The target is KhpA, an RNA-binding protein from an Armatimonadota bacterium; the sequence used here may be a single domain of it. The site spans helices, strands, a short loop and the acidic tail. The binder is an antibody Fv, with residues labelled heavy or light and numbered sequentially along each chain.

Target: MGYGEFVEYCVKGLVANPEAVDIEVIEEGDAYVVRIKTDPEDVGKVIGKNGRLITAIRSIVSAAAEKKGEKAFVKVLTDSDE

Starting design: VH: QVQLQQSGGGSVKPGGSLKLSCSASGFNSKDLFMSWVRQTPEKRLEWVASMINNSVDSYPDTVKGRFTISRDTVKNIVYLQMSSLRSEDTAMYYCVRKYKGPYYWGQGTTVTVSS VL: DVLLTQTPLSLPVSLGEQASISCRSSQSLLELENDDNLEWYLQKPGQSPKLLIYKVSNRFSGVPDRFSGSGSGTDFTLKISRVEAEDLGIYYCFQGDYLKLTFGGGTKLEIK

This is the structural model for those sequences.
């Protein structure tokens, strides 16, 4: 299971509109970046209270990447970033 | 142009309550990220509350259970309800919001908690 | 949680000289949504904090080009190439990661 597939599985289970979930894995420098796009109203459901859900997802992805000798980061795309 | 306009604040005795308001205009974004920060008399800047829309909030332990962030979606106003106030909550309070890169700040509202 | 540590706490300078302020993060900002979204603020006496630099190195509108920001990961620097009297005050670094915001402790820029 790759980073994108794992993150997609988690995010689709958290959001109200799983059909709007779009996961893209890109390379930036020496790292992979998993980019999460959702329905804007679902952004909070992925981040979670006190940021705990996105932190948990990041921790698992980071640990899996470190075991492979890789770097991987997880970002939630928001309208505020446009 | 984007603007954050604050109101509320004032003086209360310890144990009292206040509600601060922050009116936003000119922001063109569907997800609302809004935060409250404060500056103490010692000039330390401290985060005290954040929210995304009406669904997710976050607080540091120093105010958790005493402060509540909320919003009125019709009026486009974000609130900070402060309860069980202590002298150490005395500060200048600012609402802040990330928008297209930087964070934008309101003008500040003074809260004084003293006997 | 992210901790930002500024050094020095106080920076005396002569007018016209260069000043350099450091901000160090306890966690690499590259791991966060707001990677490269480190900001610098100046607070002059009697005023609220005002934005100087966002996204590490972008000067905000109206900020003189003598201000520059640099860095990546955990280490960030604000430089003022030729300090003027209007630059005196307290400088703060800042970062946000969705719901959590962090400020440095401040650096007071003052006349030697």
């Amino acid at each position: 299971m790759g980073y994108g597939e794992f993150v997609e599985y988690c995010v689709k289970g958290l959001v109200a509109n799983p059909e709007a979930v779009d996961i893209e894995v890109i390379e930036e420098g020496d790292a992979y970046v998993v980019r999460i796009k959702t329905d804007p109203e679902d952004v909070g459901k992925v981040i979670g209270k006190n940021g705990r859900l996105i932190t948990a997802i990041r921790s698992i992805v980071s640990a899996a990447a470190e075991k492979k000798g890789e770097k991987a980061f997880v970002k939630v795309l928001t309208d505020s970033d446009e | 142009q984007v603007q954050l306009q604050q109101s509320g604040g004032g003086s209360v005795k310890p144990g009292g309550s206040l509600k601060l308001s922050c009116s936003a205009s000119g922001f063109n974004s569907k997800d609302l990220f809004m935060s409250w920060v404060r500056q103490t008399p010692e000039k330390r800047l401290e985060w005290v509350a954040s929210m995304i829309n009406n669904s997710v909030d976050s607080y540091p332990d120093t105010v958790k259970g005493r402060f509540t962030i909320s919003r009125d979606t019709v009026k486009n106003i974000v609130y900070l309800q402060m309860s069980s106030l202590r002298s150490e909550d005395t500060a200048m309070y600012y609402c802040v919001r990330k928008y297209k890169g930087p964070y934008y700040w309101g003008q500040g509202t003074t809260v004084t908690v003293s006997s | 949680d992210v901790l930002l540590t500024q050094t020095p706490l106080s920076l005396p300078v002569s007018l016209g000289e260069q000043a350099s302020i450091s901000c160090r993060s306890s966690q690499s900002l590259l791991e966060l949504e707001n990677d490269d979204n480190l900001e610098w603020y100046l607070q002059k006496p009697g005023q609220s904090p005002k934005l100087l630099i966002y996204k590490v190195s972008n000067r905000f509108s109206g900020v003189p080009d003598r201000f520059s920001g640099s860095g990546s990961g955990t280490d960030f620097t604000l430089k003022i190439s030729r300090v003027e009297a209007e630059d005196l005050g307290i400088y703060y670094c800042f970062q946000g990661d969705y719901l959590k915001l962090t400020f440095g402790g401040g650096t007071k820029l003052e006349i030697k």

All structures and binding effects described here are computed predictions, not laboratory measurements.

## Candidate 1

Can I order proline in place of light Leu30 and tryptophan in place of light Tyr98 without risking binding?

No, predicted binding drops sharply. Originally, Leu30 meets target Phe73 and Lys75, while Tyr98 lies against target Ile47, Ile54 and Val76, hydrogen-bonding to the Val76 backbone. The variant cannot be placed reliably, so its contacts are unknown. The starting design stays.

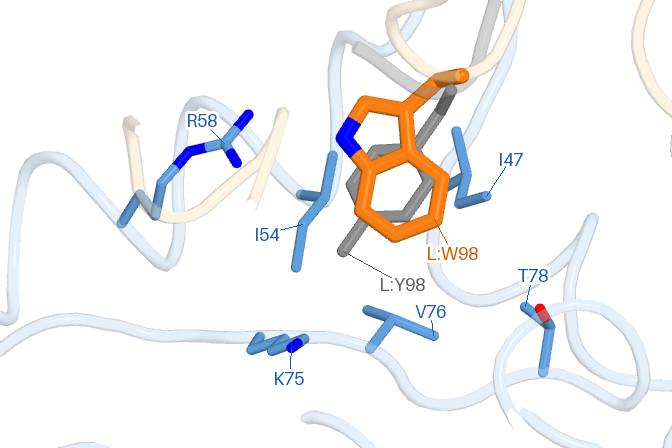
Tryptophan in place of light Tyr98, with the old side chain gray, the new one orange, and target residues, including Ile47 and Val76, blue. These views use one predicted model apiece and draw its polar contacts as dashes; the text goes by what most predictions agree on, which may be fewer bonds.

## Candidate 2

What's the verdict on glutamine in place of light Glu31 and glycines in place of light Glu33 and Asn34?

Favourable: predicted binding improves, making this the best design so far. Gln31 keeps contact with target Phe73. Gly33 largely gives up target Lys75 but removes a negative charge near target Asp81, and light Leu32 gains a backbone hydrogen bond to target Arg58. Less repulsion and a more pliable loop may both help.

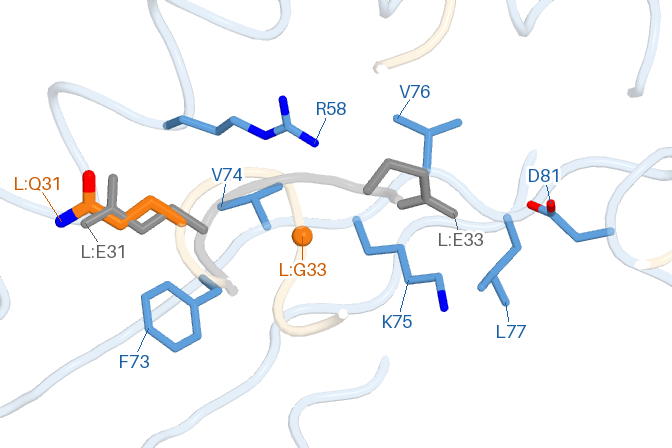
Glycine in place of light Glu33 and glutamine in place of light Glu31, with target Phe73, Lys75 and Asp81.

## Candidate 3

Does affinity rise or fall with leucine in place of heavy Phe33, phenylalanine in place of light Asp35 and tryptophan in place of light Tyr98?

Predicted affinity falls steeply. Leu33 loses the ring's contacts with target Val43, Ile47 and Thr78, and Phe35 forfeits the salt bridge to target Lys75. Trp98 retains tyrosine's contacts, so the damage may lie elsewhere.

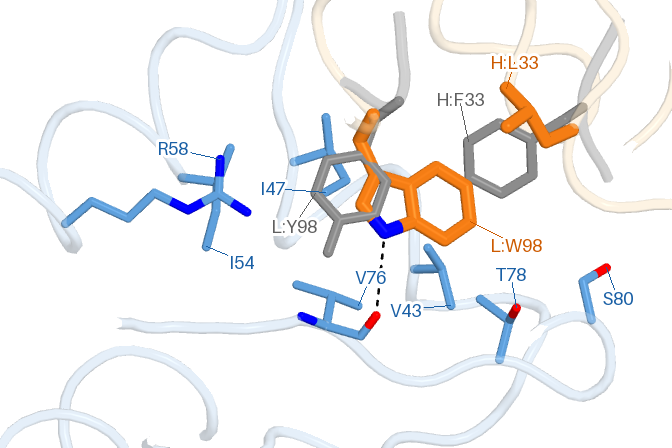
Tryptophan in place of light Tyr98 and leucine in place of heavy Phe33, with target Val43, Ile47, Val76 and Thr78.

## Candidate 4

Would threonine in place of heavy Lys100 and proline in place of light Tyr98 make the binder better?

Probably not; it is predicted to be far worse, with no dependable bound structure. Lys100 had paired backbones with target Ser80 and touched target Glu82. Proline cannot reproduce tyrosine's hydrogen bond to target Val76 and may also distort the loop.

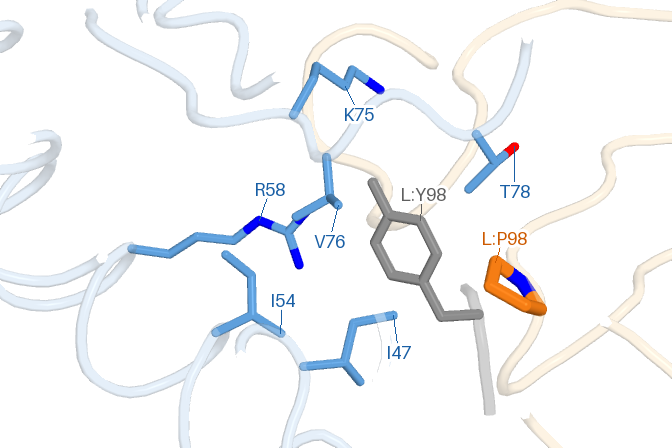
Proline in place of light Tyr98, with target Ile47 and Val76.

## Candidate 5

Is it safe to order tyrosine in place of heavy Phe33 and alanine in place of light Tyr98?

No, binding is expected to weaken greatly. Ala98 only grazes target Ile47 and no longer reaches target Val76. Tyr33 makes no lasting contact, and heavy Ile52 leaves target Gly44 and Ile47. The hydrophobic centre of the interface appears to come apart.

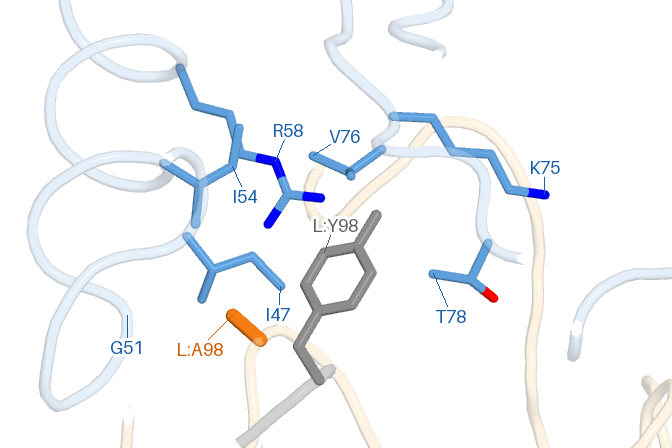
Alanine in place of light Tyr98, with target Ile47, Ile54 and Val76.

## Candidate 6

What's the verdict on phenylalanine in place of heavy Leu32 and glutamate in place of light Gly33?

Unfavourable, with weaker predicted binding. Neither residue at heavy position 32 steadily engages the target. The restored glutamate makes a backbone hydrogen bond to target Arg58, but heavy Phe33 loses target Ile47. This fits a preference for glycine at light position 33, without isolating it.

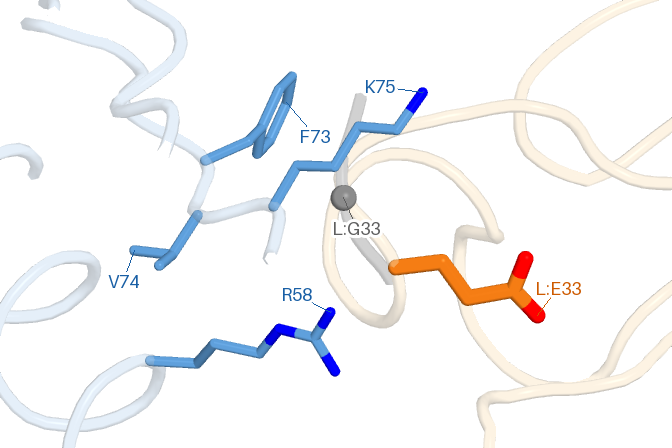
Glutamate in place of light Gly33, with target Arg58 and Lys75.

## Candidate 7

Is affinity gained or lost with glutamine in place of heavy Ser58 and histidine in place of light Gly34?

Much of the predicted affinity is lost. Gln58 still touches target Asn50 but lacks serine's hydrogen bond, and heavy Asp57 loses its backbone pairing there too. The longer side chain may displace this target loop. His34 gives up glycine's faint contacts with target Glu28 and Phe73.

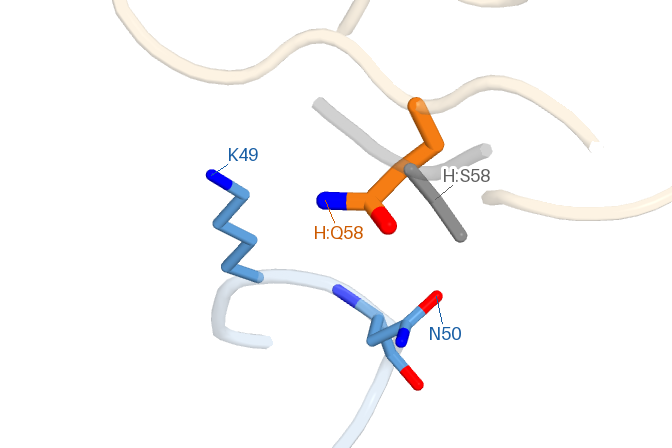
Glutamine in place of heavy Ser58, with target Lys49 and Asn50.

## Candidate 8

Would arginine in place of heavy Lys98, glutamate in place of light Leu32 and tryptophan in place of light Gly33 improve the binder?

Probably not; modelled binding is far weaker. Arg98 keeps the positive charge yet loses the salt bridge to target Asp81 and the backbone bond to target Ser80, suggesting that shape matters. Glu32 loses the backbone bond to target Arg58, and bulky Trp33 merely brushes target Lys75.

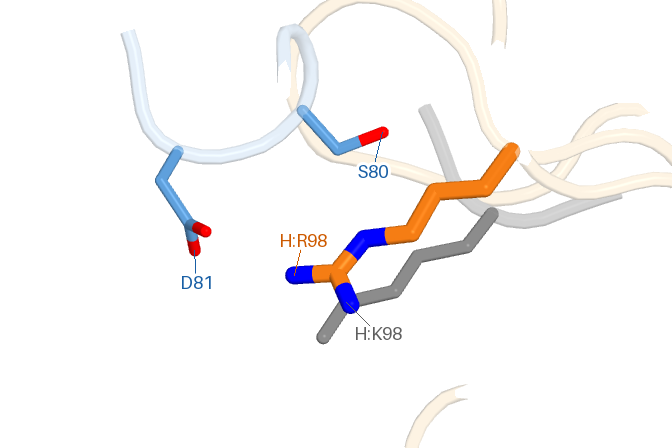
Arginine in place of heavy Lys98, with target Ser80 and Asp81.

## Candidate 9

Can I order serine in place of heavy Asp31 and proline in place of light Lys100 without losing binding?

No, a large drop is predicted, and no trustworthy complex emerges. Asp31 had only skimmed target Ser80, whereas Lys100 had hydrogen-bonded to the backbone of target Asn50. Proline is a plausible culprit, though untested alone.

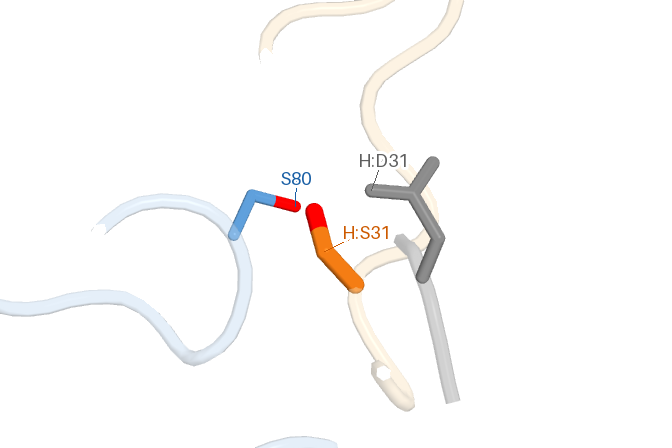
Serine in place of heavy Asp31, laid onto the earlier design's pose, with target Ser80.

## Candidate 10

What's the verdict on glycine in place of heavy Asn54 and asparagine in place of heavy Tyr59?

Favourable: computed binding improves, and this replaces candidate 2 as the best design so far. The contacts do not explain why. Position 54 has no lasting contact either way, Asn59 lacks tyrosine's backbone bond to target Asn50 in this structure, and heavy Phe33 loses target Ile47.

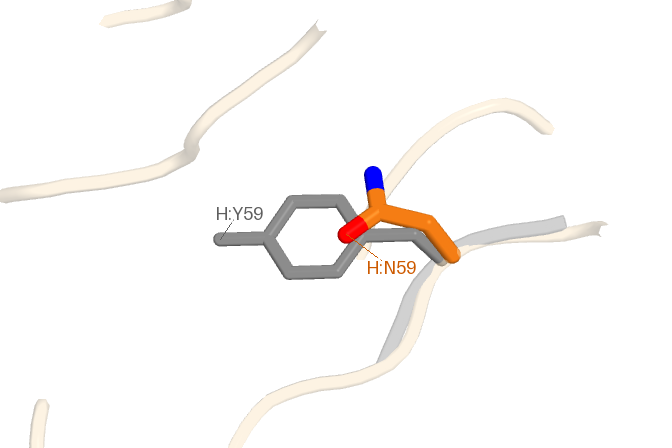
Asparagine in place of heavy Tyr59, with no target residue close enough to draw.

## Candidate 11

Does affinity rise or fall with aspartate in place of heavy Asn28 and methionine in place of heavy Asn59?

Predicted affinity falls. Met59 recovers the backbone bond to target Asn50, but light Leu99 loses that residue, and heavy Phe33 takes over target Ile47 from heavy Ile52. Asp28 drops a faint contact with target Asp79, perhaps because like charges repel.

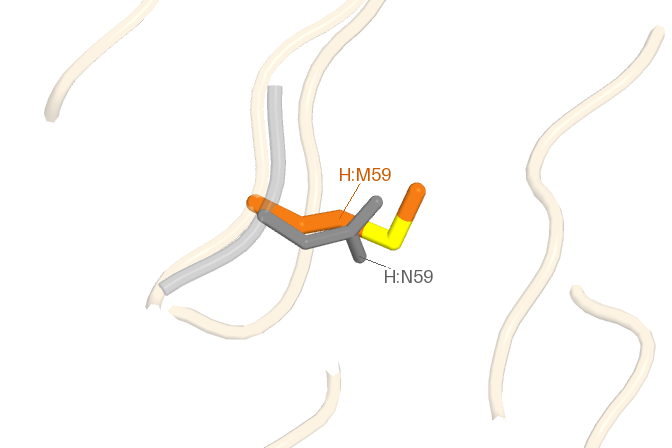
Methionine in place of heavy Asn59, with no target residue near enough to show.

## Candidate 12

Would serine in place of light Gly34 and isoleucine in place of light Tyr98 make the binder better?

Probably not; predicted binding is much weaker. Ile98 still rests against target Ile47 and Val76, but its side chain cannot hydrogen-bond, and light Lys100 lets go of target Asn50. Ser34 loses only a glancing touch on target Phe73. Hydrophobic contact alone seems insufficient at position 98.

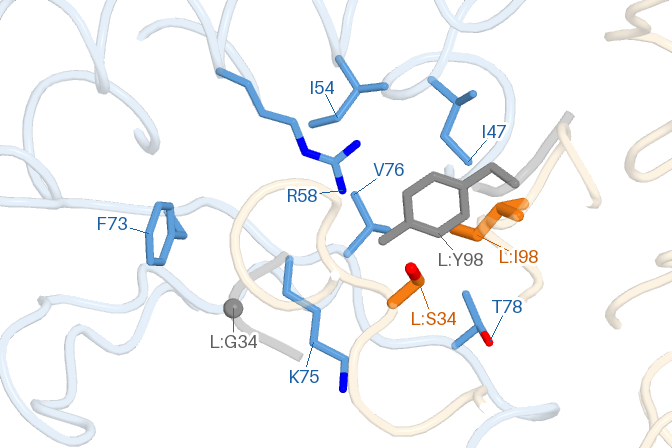
Isoleucine in place of light Tyr98 and serine in place of light Gly34, with target Ile47, Phe73 and Val76.

## Candidate 13

Is it safe to order alanine in place of heavy Ser58 and glutamate in place of light Gln31?

Yes, binding is predicted to improve, and this becomes the best design so far. Ala58 sits against target Asn50 without serine's hydrogen bond, and Glu31, the starting residue, keeps target Phe73. No new contact explains the gain, though small size may matter more than polarity at position 58.

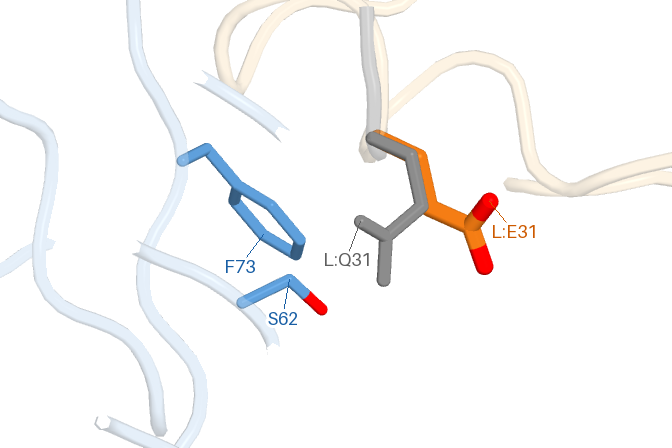
Glutamate in place of light Gln31, with target Ser62 and Phe73.

## Candidate 14

What's the verdict on arginine in place of heavy Lys30 and isoleucine in place of light Leu99?

Unfavourable, with weaker modelled binding. Arg30 keeps target Pro40 but loses lysine's contact and backbone bond with target Asp79. Ile99 retains target Ile47 and Asn50 and adds Gly51, so a looser hold on the tail is the likelier cause.

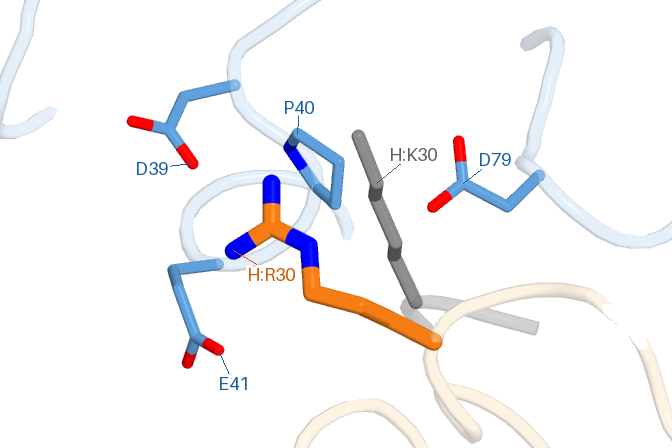
Arginine in place of heavy Lys30, with target Pro40 and Asp79.

## Candidate 15

Is affinity gained or lost with tyrosine in place of heavy Ser29 and lysine in place of light Gly34?

A loss is predicted. Tyr29 leaves target Asp79, and neighbouring heavy Lys30 loses target Pro40 and Asp79, suggesting that the ring unsettles this loop. Lys34 only grazes the similarly charged target Lys75. New contacts elsewhere apparently fail to compensate.

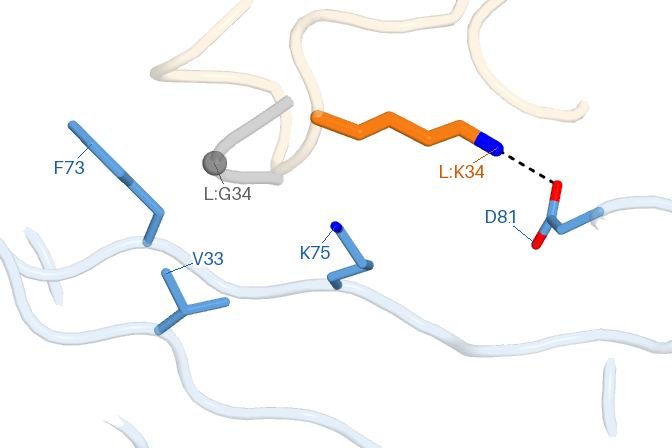
Lysine in place of light Gly34, with target Phe73 and Lys75.

## Candidate 16

Would tyrosines in place of light Leu30 and Lys100, with phenylalanine in place of light Glu31, improve the binder?

Probably not; computed binding is far worse. Tyr30 keeps target Phe73, Phe31 shifts from Phe73 to target Ser62, and Tyr100 turns a faint touch on target Asn50 into a hydrogen bond to its backbone. These contacts leave so large a loss unexplained.

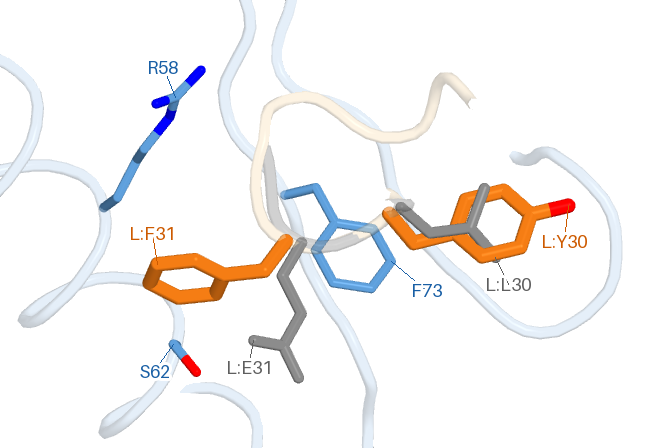
Phenylalanine in place of light Glu31 and tyrosine in place of light Leu30, with target Ser62 and Phe73.

## Candidate 17

Can I order serine in place of heavy Asp31 and aspartate in place of light Tyr98 without risking binding?

No, expected binding drops heavily. Ser31 loses the hydrogen bonds that Asp31 now makes with target Asp79 and Ser80. Asp98 abandons target Val76 and forms a salt bridge with target Arg58, while light Asp97 loses its own. A charge against hydrophobic target Ile47 is probably costly too.

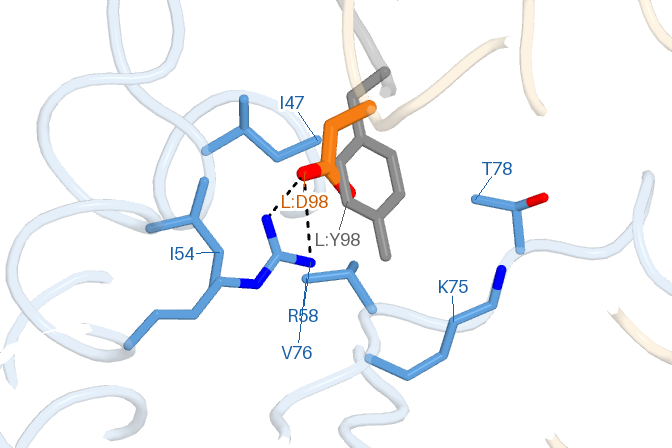
Aspartate in place of light Tyr98, with target Ile47, Arg58 and Val76.

## Candidate 18

What's the verdict on serine in place of heavy Ala58 and phenylalanine in place of light Tyr98?

Strongly unfavourable, with far weaker predicted binding. Phe98 keeps target Ile47 and Val76 but lacks the hydroxyl that bonds to the Val76 backbone. Ser58 regains its hydrogen bond to target Asn50. Since earlier leading designs carry that serine, the missing hydroxyl is the likelier main cause.

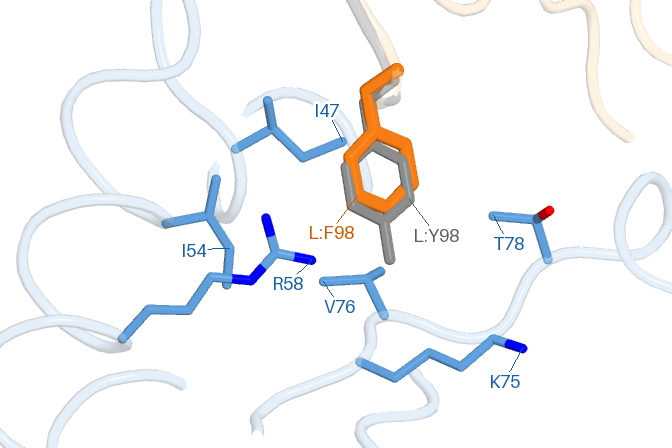
Phenylalanine in place of light Tyr98, with target Ile47 and Val76.

## What the target wants

Candidate 13 is the best overall, predicted to bind far better than the start. It carries glycine in place of heavy Asn54, alanine in place of heavy Ser58, asparagine in place of heavy Tyr59, and glycines in place of light Glu33 and Asn34.

Final design: VH: QVQLQQSGGGSVKPGGSLKLSCSASGFNSKDLFMSWVRQTPEKRLEWVASMINGSVDANPDTVKGRFTISRDTVKNIVYLQMSSLRSEDTAMYYCVRKYKGPYYWGQGTTVTVSS VL: DVLLTQTPLSLPVSLGEQASISCRSSQSLLELGGDDNLEWYLQKPGQSPKLLIYKVSNRFSGVPDRFSGSGSGTDFTLKISRVEAEDLGIYYCFQGDYLKLTFGGGTKLEIK

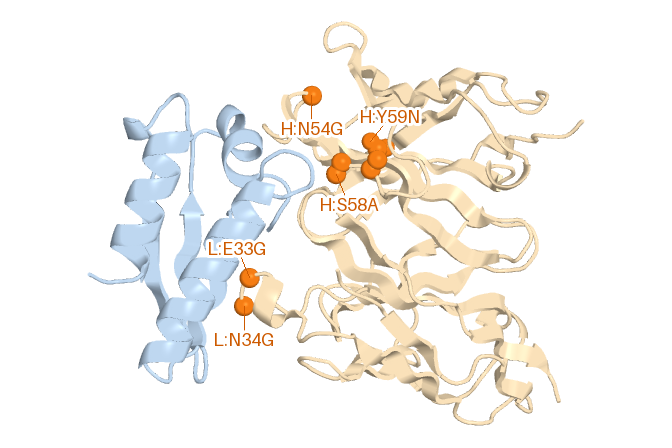
The whole final complex, with the target pale blue, the binder pale orange and side chains that differ from the start as orange spheres.

Every candidate combines mutations, so preferences at single positions are inferences. The predictions most consistently favour tyrosine at light position 98, offering a ring for target Ile47 and Val76 and a hydroxyl for the Val76 backbone. Every candidate replacing it fares far worse. Hydrophobic heavy Ile52, heavy Val56 and light Leu99 cover the neighbouring surface, and heavy Phe33 meets target Thr78 and Ser80.

Along the target's tail, the predictions favour keeping heavy Ser29, Lys30 and Asp31 by target Asp79, heavy Lys98 paired with target Asp81, and the backbones of heavy Lys100 and Gly101 against target Ser80. Acidic residues answer the target's positive charges: heavy Asp57 for Lys49, light Asp97 for Arg58 and light Asp35 for Lys75. Light Leu30 and Glu31 cover target Phe73.

Small residues are favoured at light positions 33 and 34, and at heavy position 58 beside target Asn50. The predictions argue against bulk there, against proline in the light chain's contact loops, and against assuming that arginine can stand in for the lysines facing the tail.